# Shaping a minibinder against a DUF4129 domain-containing protein

The target is a DUF4129 domain-containing protein from Micrococcales, possibly a single domain of it. Its binding site combines a helical surface, where hydrophobic side chains lie between aspartates, with a neighbouring loop and the proline-rich N-terminus.

Target sequence: MPAPLPEAVADELTRLVRRWQALPLDQALSFSAPVRALAQQYAAARHPGIPLPDLGPAVLPDQLTVVLYDALAAGDVTPAAAHADLVGLRRTLSARPNAGSRPVE

The starting design is a helical minibinder of 86 residues: SLERLVREAMELAREAEEENPEKSELAALVALVAAAAGFSDGLGPWARAVVRAILRRVKDARVGRESREARRLVRELEREVPWLRQ

This is the structural model for those sequences.
């Protein structure tokens, strides 16, 4: 068995994928740009200037997962930095005022 | 080669895009697997596990099992990259 990802990174990735899968399609499409940008950032560390293939929004979280794991294995990003990147991405996907009592509708 | 398999899988995805979007998505996943397998001097064990899981999804899908083109690409990919056969 290969060694698992660092726990913090794996937990954040799981949260991101689950939230992505729960989004209505129109919302997943509107948030695709930030997810693609992070995936492209990790892919560019290995192959500068080569664009991440556009394989549609249903595959995008899988693409992020693969390029993140590869970047971690290559040492292009540390587990701490990857965790921070994923937390930042999740905050971008949830970028609304959080008043606790704010009505969503 | 892996580069050729990426190109063929992406072409299949483009050809299927309008008429069979599910087939197009599966072909895109094959392209992703092929690109990932050749992306570095060797994927680490975690990246390999993710890539195998993606390929398993392609192989388990009814459209993937029914498409001769997709099955051929998967077969050639597994021949080129033996660790995908887990």
């Amino acid at each position: 068995m290969p060694a698992p990802l660092p726990e913090a990174v794996a937990d954040e990735l799981t949260r991101l994928v689950r939230r992505w899968q729960a989004l209505p399609l129109d919302q997943a499409l509107s948030f695709s740009a930030p997810v693609r940008a992070l995936a492209q950032q990790y892919a560019a560390a290995r192959h500068p200037g080569i664009p991440l293939p556009d394989l549609g929004p249903a595959v995008l979280p899988d693409q992020l997962t693969v390029v993140l794991y590869d970047a971690l294995a290559a040492g292009d990003v540390t587990p701490a930095a990857a965790h921070a990147d994923l937390v930042g991405l999740r905050r971008t996907l949830s970028a609304r005022p959080n008043a606790g009592s704010r009505p969503v509708e | 080669s892996l580069e050729r398999l990426v190109r063929e899988a992406m072409e299949l995805a483009r050809e299927a895009e309008e008429e069979n979007p599910e087939k197009s998505e599966l072909a895109a996943l094959v392209a992703l697997v092929a690109a990932a397998a050749g992306f570095s001097d060797g994927l680490g064990p975690w990246a390999r596990a993710v890539v195998r899981a993606i390929l398993r999804r392609v192989k388990d899908a009814r459209v993937g099992r029914e498409s001769r083109e997709a099955r051929r690409l998967v077969r050639e990919l597994e021949r080129e990259v033996p660790w995908l056969r887990q």

At the outset, binder helix 2 lays L29 and L32 against target V59, and the following loop brings F39 to target H47. Helix 3 covers target V66 and Y69, and its R57 forms a salt bridge with target D62.

Each round makes one mutation in the incumbent, the best design so far. The structures and binding effects, however reasonable they look, are computed and not measured.

## Round 1: V51Y

V51Y, in helix 3, scores below the starting design. The valine rests against target V66, whereas the tyrosine variant cannot be placed reliably on the target. The ring is probably too large for this spot, though there is no trustworthy structure to confirm it.

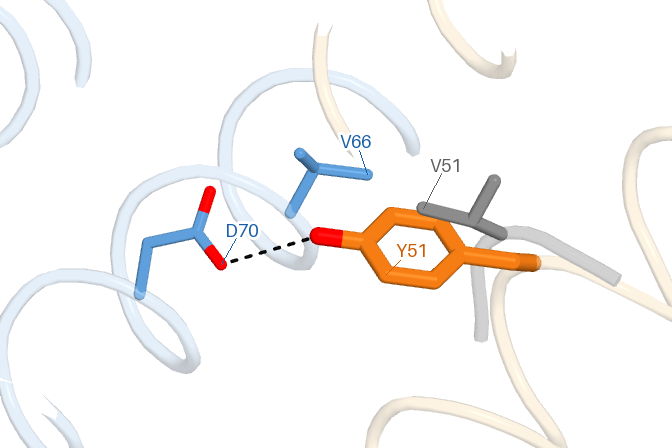
V51Y near target V66 and D70, with the old side chain in gray, the new one in orange and target residues in blue. Only one of the repeated predictions is pictured each time, with dashes for its possible hydrogen bonds; a bond that most other predictions lack is treated as absent in the text.

## Round 2: A35H

With A35H in helix 2, the design is a far better predicted binder and becomes the incumbent. Alanine makes no consistent contact here, but histidine reaches P53 in the target loop. Elsewhere, binder M10 also meets target P53, binder E25 and L29 come close to target D62, and binder L32 leaves target L55. Flat rings sit well against proline, so the gain plausibly comes from engaging this loop.

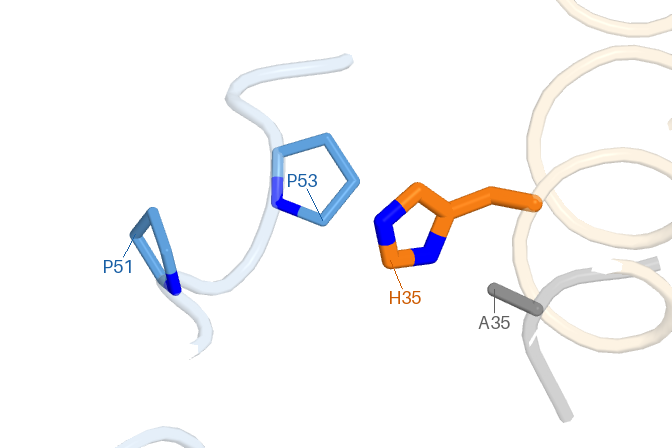
A35H beside target P51 and P53.

## Round 3: A31I

A31I, one turn earlier in helix 2, scores far below the incumbent. The alanine methyl lies against target L55, and with isoleucine no dependable binding arrangement emerges. Where a methyl already reaches the target, a larger branched side chain probably has nowhere to go.

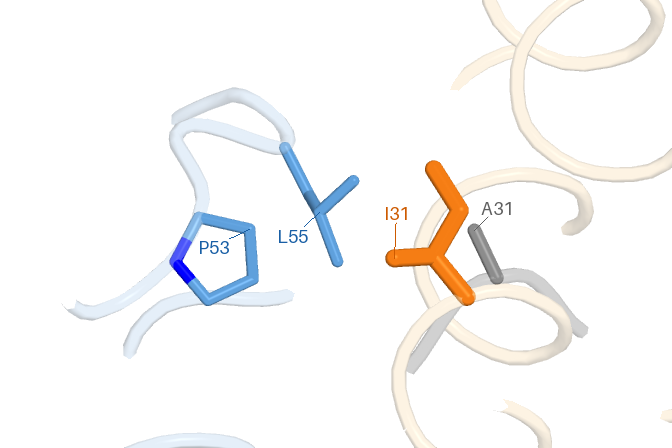
A31I laid onto the earlier design's pose, with target P53 and L55.

## Round 4: E25R

Reversing a charge in helix 2 with E25R gives a poorer predicted binder. The glutamate touches target A58 and sits near the like charge of target D62, so one might expect arginine to help. It keeps the A58 contact but forms no salt bridge. Binder L32 gains target L55 and V59 while binder M10 loses target P53, which suggests an unhelpful shift in seating.

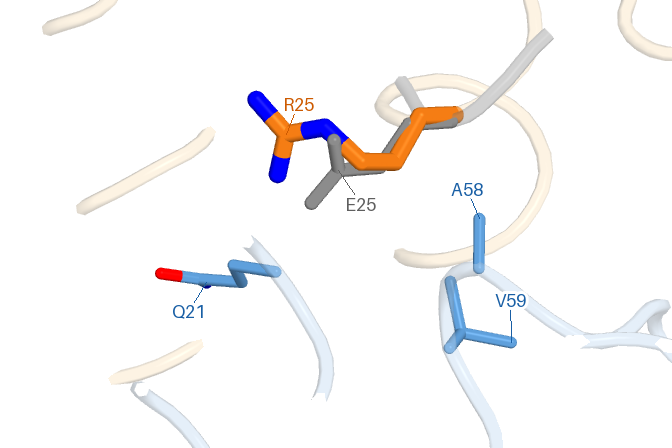
E25R with target Q21, A58 and V59.

## Round 5: A31F

The A31F variant is a far poorer predicted binder. Phenylalanine replaces the methyl that meets target L55, and the complex again becomes uncertain. An aromatic ring normally suits a leucine partner, so the likely problem is size.

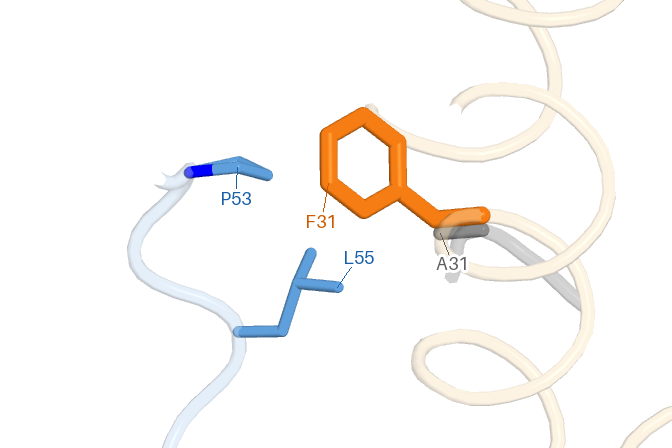
A31F superimposed on the earlier design's pose, beside target P53 and L55.

## Round 6: L29E

L29E, in helix 2, scores below the incumbent. Leucine lies against target V59 and D62. Glutamate gives up that packing and puts its own negative charge near D62, although binder E25 is no longer close to that aspartate. Losing hydrophobic contact while still facing repulsion is a reasonable explanation.

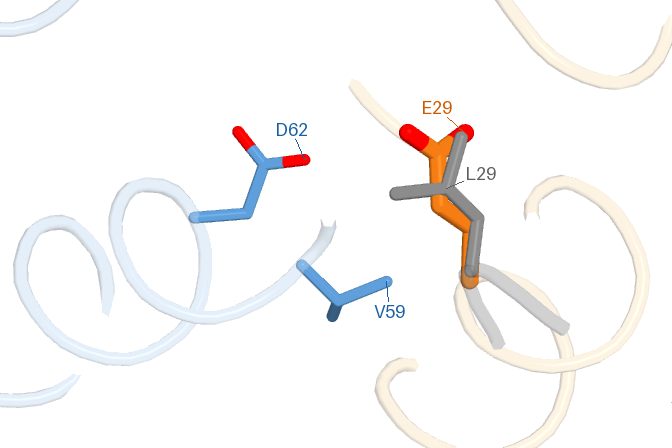
L29E next to target V59 and D62.

## Round 7: E25D

Shortening the acid with E25D yields a poorer predicted binder. Glutamate rests on target A58, but aspartate only grazes A58 and V59, and binder L29 loses target D62. Since the charge is unchanged, the cost may lie in aspartate's shorter reach or its weaker preference for helices.

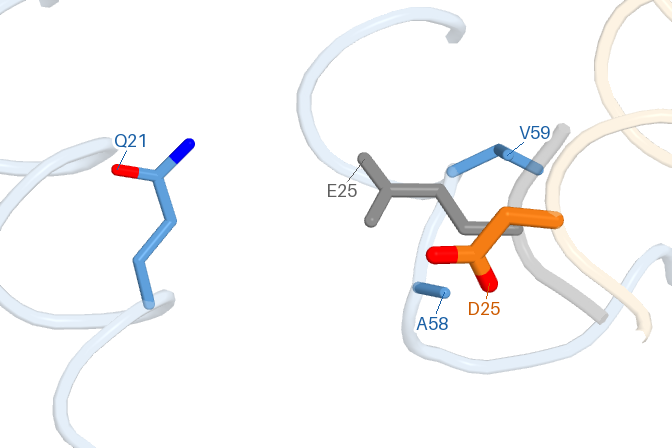
E25D alongside target Q21, A58 and V59.

## Round 8: F39H

F39H, in the loop between helices 2 and 3, scores below the incumbent. Phenylalanine spans target H47 and I50, while histidine keeps only I50, and binder L29 loses target D62. The smaller ring covers less of the patch, although that need not be the cause of the drop.

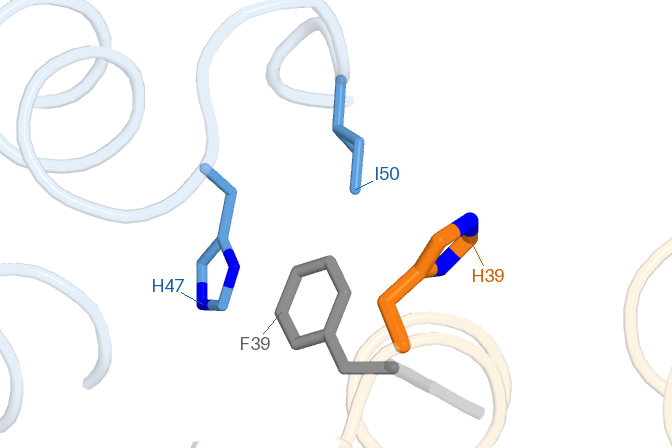
F39H with target H47 and I50.

## Round 9: L29V

L29V makes the design a far poorer predicted binder. Where leucine reaches target V59 and D62, valine merely brushes V59. Binder E25 also ceases to lie near target D62, with no evident benefit. Both replacements at position 29 weaken the V59 contact, suggesting that leucine's reach matters, and valine's poorer fit to a helix may add to the cost.

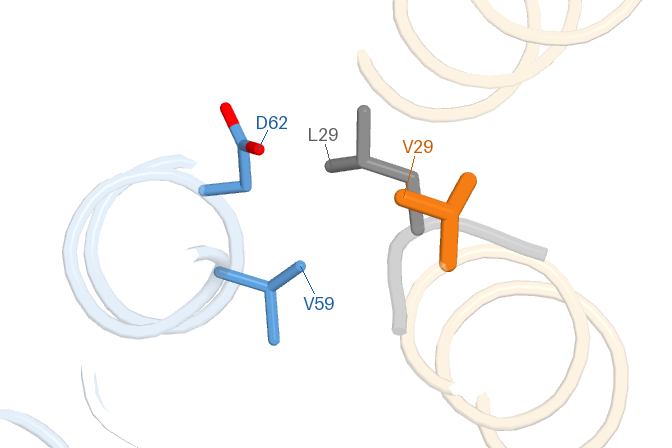
L29V beside target V59 and D62.

## Round 10: W46P

W46P, near the start of helix 3, scores above the incumbent and is carried forward with A35H. Tryptophan spreads over target P2 through P6 as well as Y69, L72 and A73, and hydrogen-bonds to the backbone of target A3. Proline retains only P2, Y69 and A73. Meanwhile, binder H35 gains a hydrogen bond to the backbone of target P51, and binder L29 loses target D62.

The smaller footprint does not itself explain the gain. Proline is often comfortable in the first turn of a helix, and it may steady that turn or let the binder settle more favorably.

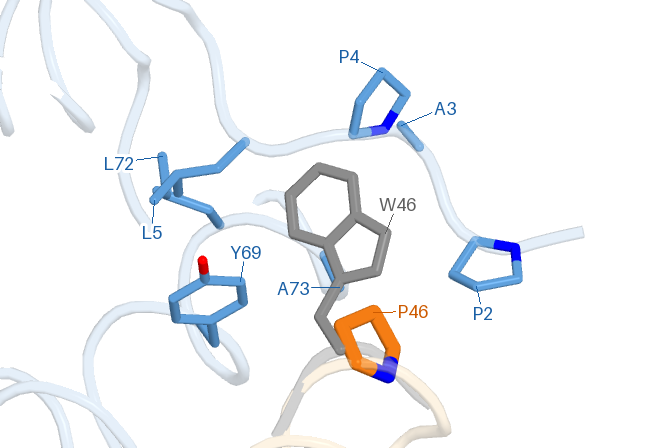
W46P among target P2, A3, P4, L5, Y69, L72 and A73.

## Round 11: A28N

A28N, in helix 2, scores about level with the incumbent and is not kept. Alanine touches target V59. Asparagine preserves that contact, reaches target L55 and hydrogen-bonds to its backbone. The new bond may only repay the cost of stripping water from the amide.

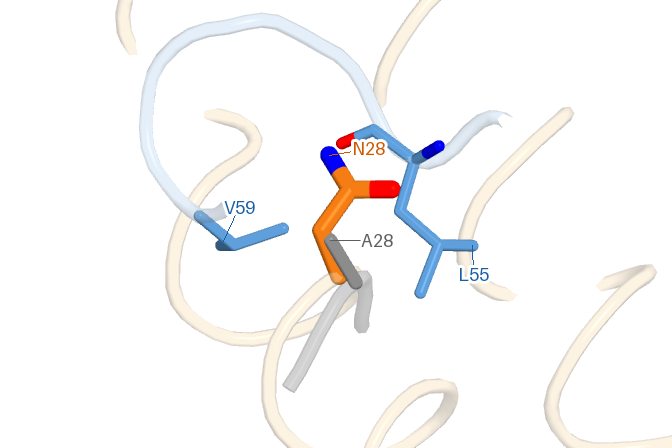
A28N with target L55 and V59.

## Round 12: A31W

With A31W, the design scores far below the incumbent. Alanine's contact with target L55 gives way to a complex too uncertain to interpret. Isoleucine, phenylalanine and tryptophan all behave alike here, pointing to a tight gap between helix 2 and the target loop.

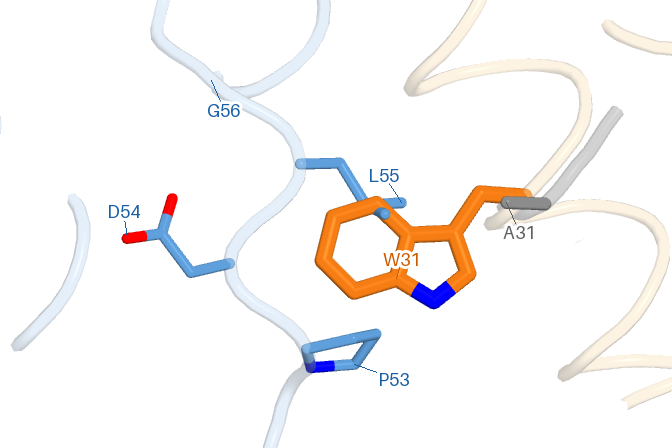
A31W laid onto the earlier design's pose, with target P53, D54, L55 and G56.

## Round 13: A47R

A47R, in helix 3, is a far poorer predicted binder. Alanine sits against target D70, and arginine adds a salt bridge to that contact. However, hydrogen bonds from binder H35 to target P51 and from the binder's G42 backbone to target R46 disappear, as does binder F39's contact with target H47. Making room for arginine seems to disturb more than the ion pair is worth.

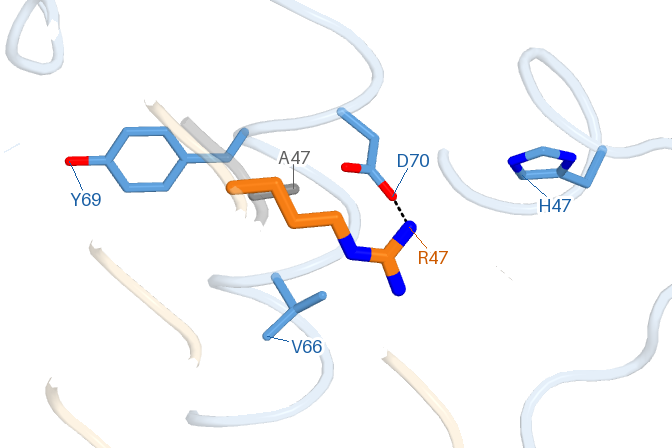
A47R among target H47, V66, Y69 and D70.

## Round 14: A47K

The A47K mutation scores far below the incumbent. Lysine keeps alanine's contact with target D70 and adds a salt bridge, but binder H35, F39 and G42 lose the same interactions as with arginine. The repetition supports the idea that a long side chain here unseats the neighbouring binder loop.

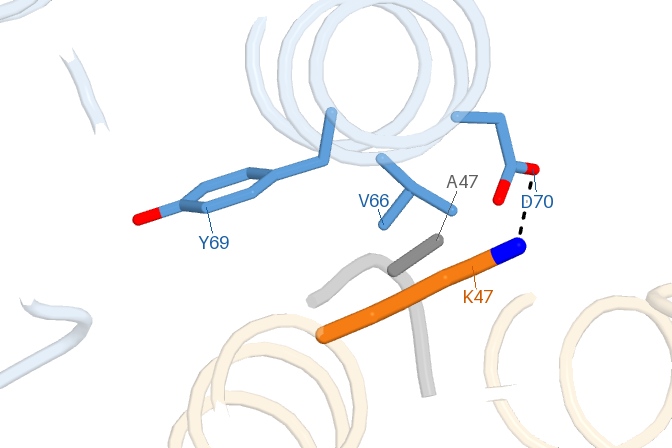
A47K with target V66, Y69 and D70.

## Round 15: F39K

F39K leaves predicted binding essentially unchanged, and phenylalanine stays. Lysine only skims target H47 and I50, on which the ring rests. Binder V50 gains target P2, while binder H35 loses its bond to target P51 and binder I54 leaves target D62. The contacts do not explain why lysine is tolerated when histidine, in an earlier incumbent, is not, but the ring appears dispensable here.

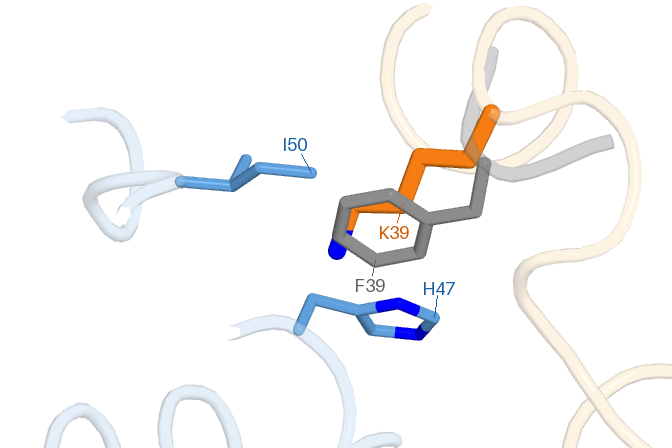
F39K near target H47 and I50.

## Round 16: A47L

A47L produces a poorer predicted binder. Leucine extends alanine's contact with target D70 to V66 and Y69, but the binder loop suffers: its F39 leaves target I50, its L43 leaves target D70, and its G42 loses the hydrogen bond to target R46. Every larger residue tried at position 47 breaks that bond, which implicates bulk whatever the charge.

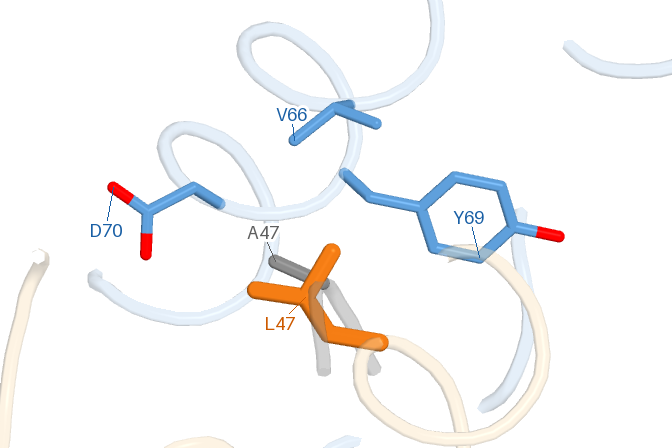
A47L beside target V66, Y69 and D70.

## Round 17: E25W

E25W scores far below the incumbent. Tryptophan removes the like charge near target D62 and leans on target A58. Binder L32 and P46 pick up target L55 and A3, respectively, but binder M10 loses target P53 and binder A31 loses target L55. As with arginine, a bulky residue here may shift the binder along the target loop.

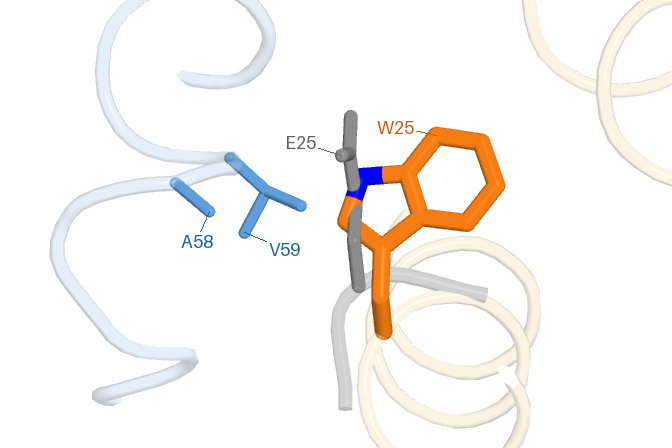
E25W with target A58 and V59.

## Round 18: S40P

S40P, in the binder loop, is a better predicted binder and becomes the incumbent. Serine has no lasting contact with the target, whereas proline rests on target I50, and binder L43 now reaches target V66. Proline probably supplies hydrophobic surface while stiffening the loop in a useful shape.

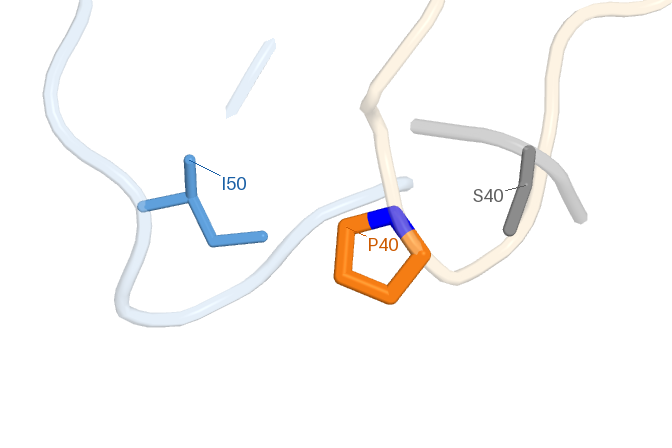
S40P beside target I50, with the old binder laid onto the new pose.

## The final design: A35H+W46P+S40P

The best design of the series carries A35H+W46P+S40P. It scores far above the start, and its interface is predicted with confidence.

Final sequence: SLERLVREAMELAREAEEENPEKSELAALVALVAHAAGFPDGLGPPARAVVRAILRRVKDARVGRESREARRLVRELEREVPWLRQ

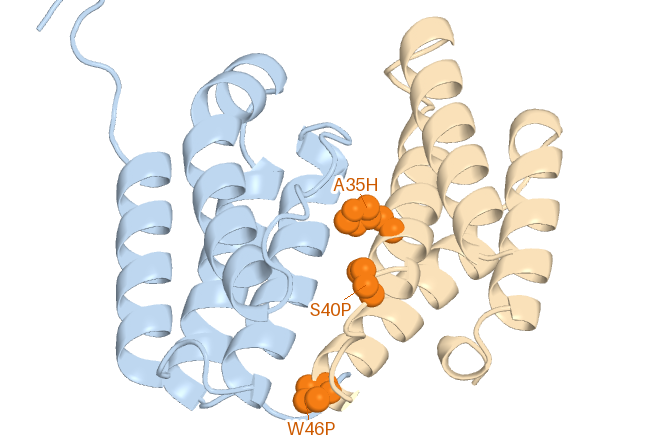
The whole final complex, with the target in pale blue, the binder in pale orange and the side chains of A35H+W46P+S40P as orange spheres.

## What this target wants from a binder

The predictions favor a binder that engages the target's loop and helical surface together. On the loop side, they favor histidine at binder position 35, against target L52 and P53 and the backbone of P51, and proline at 40, against target I50. On the helical side, they prefer leucine at binder position 29 to reach target V59, and proline over tryptophan at 46, beside target Y69 and A73.

Binder L32, L43, V50, V51 and I54 provide further hydrophobic packing, the backbones of binder G42 and G44 make hydrogen bonds, and binder R57 pairs with target D62. Of these, only V51 is varied, so the others' importance is inferred from the model.

The predictions also favor leaving close approaches small: alanine at binder positions 31 and 47, and valine over tyrosine at 51. Glutamate is the best residue tried at 25, despite the nearby target aspartate, while 28 tolerates asparagine and 39 tolerates lysine. The changes to avoid are shortening or charging binder L29 and adding bulk at the tight positions, even when the larger side chain offers a salt bridge to target D70.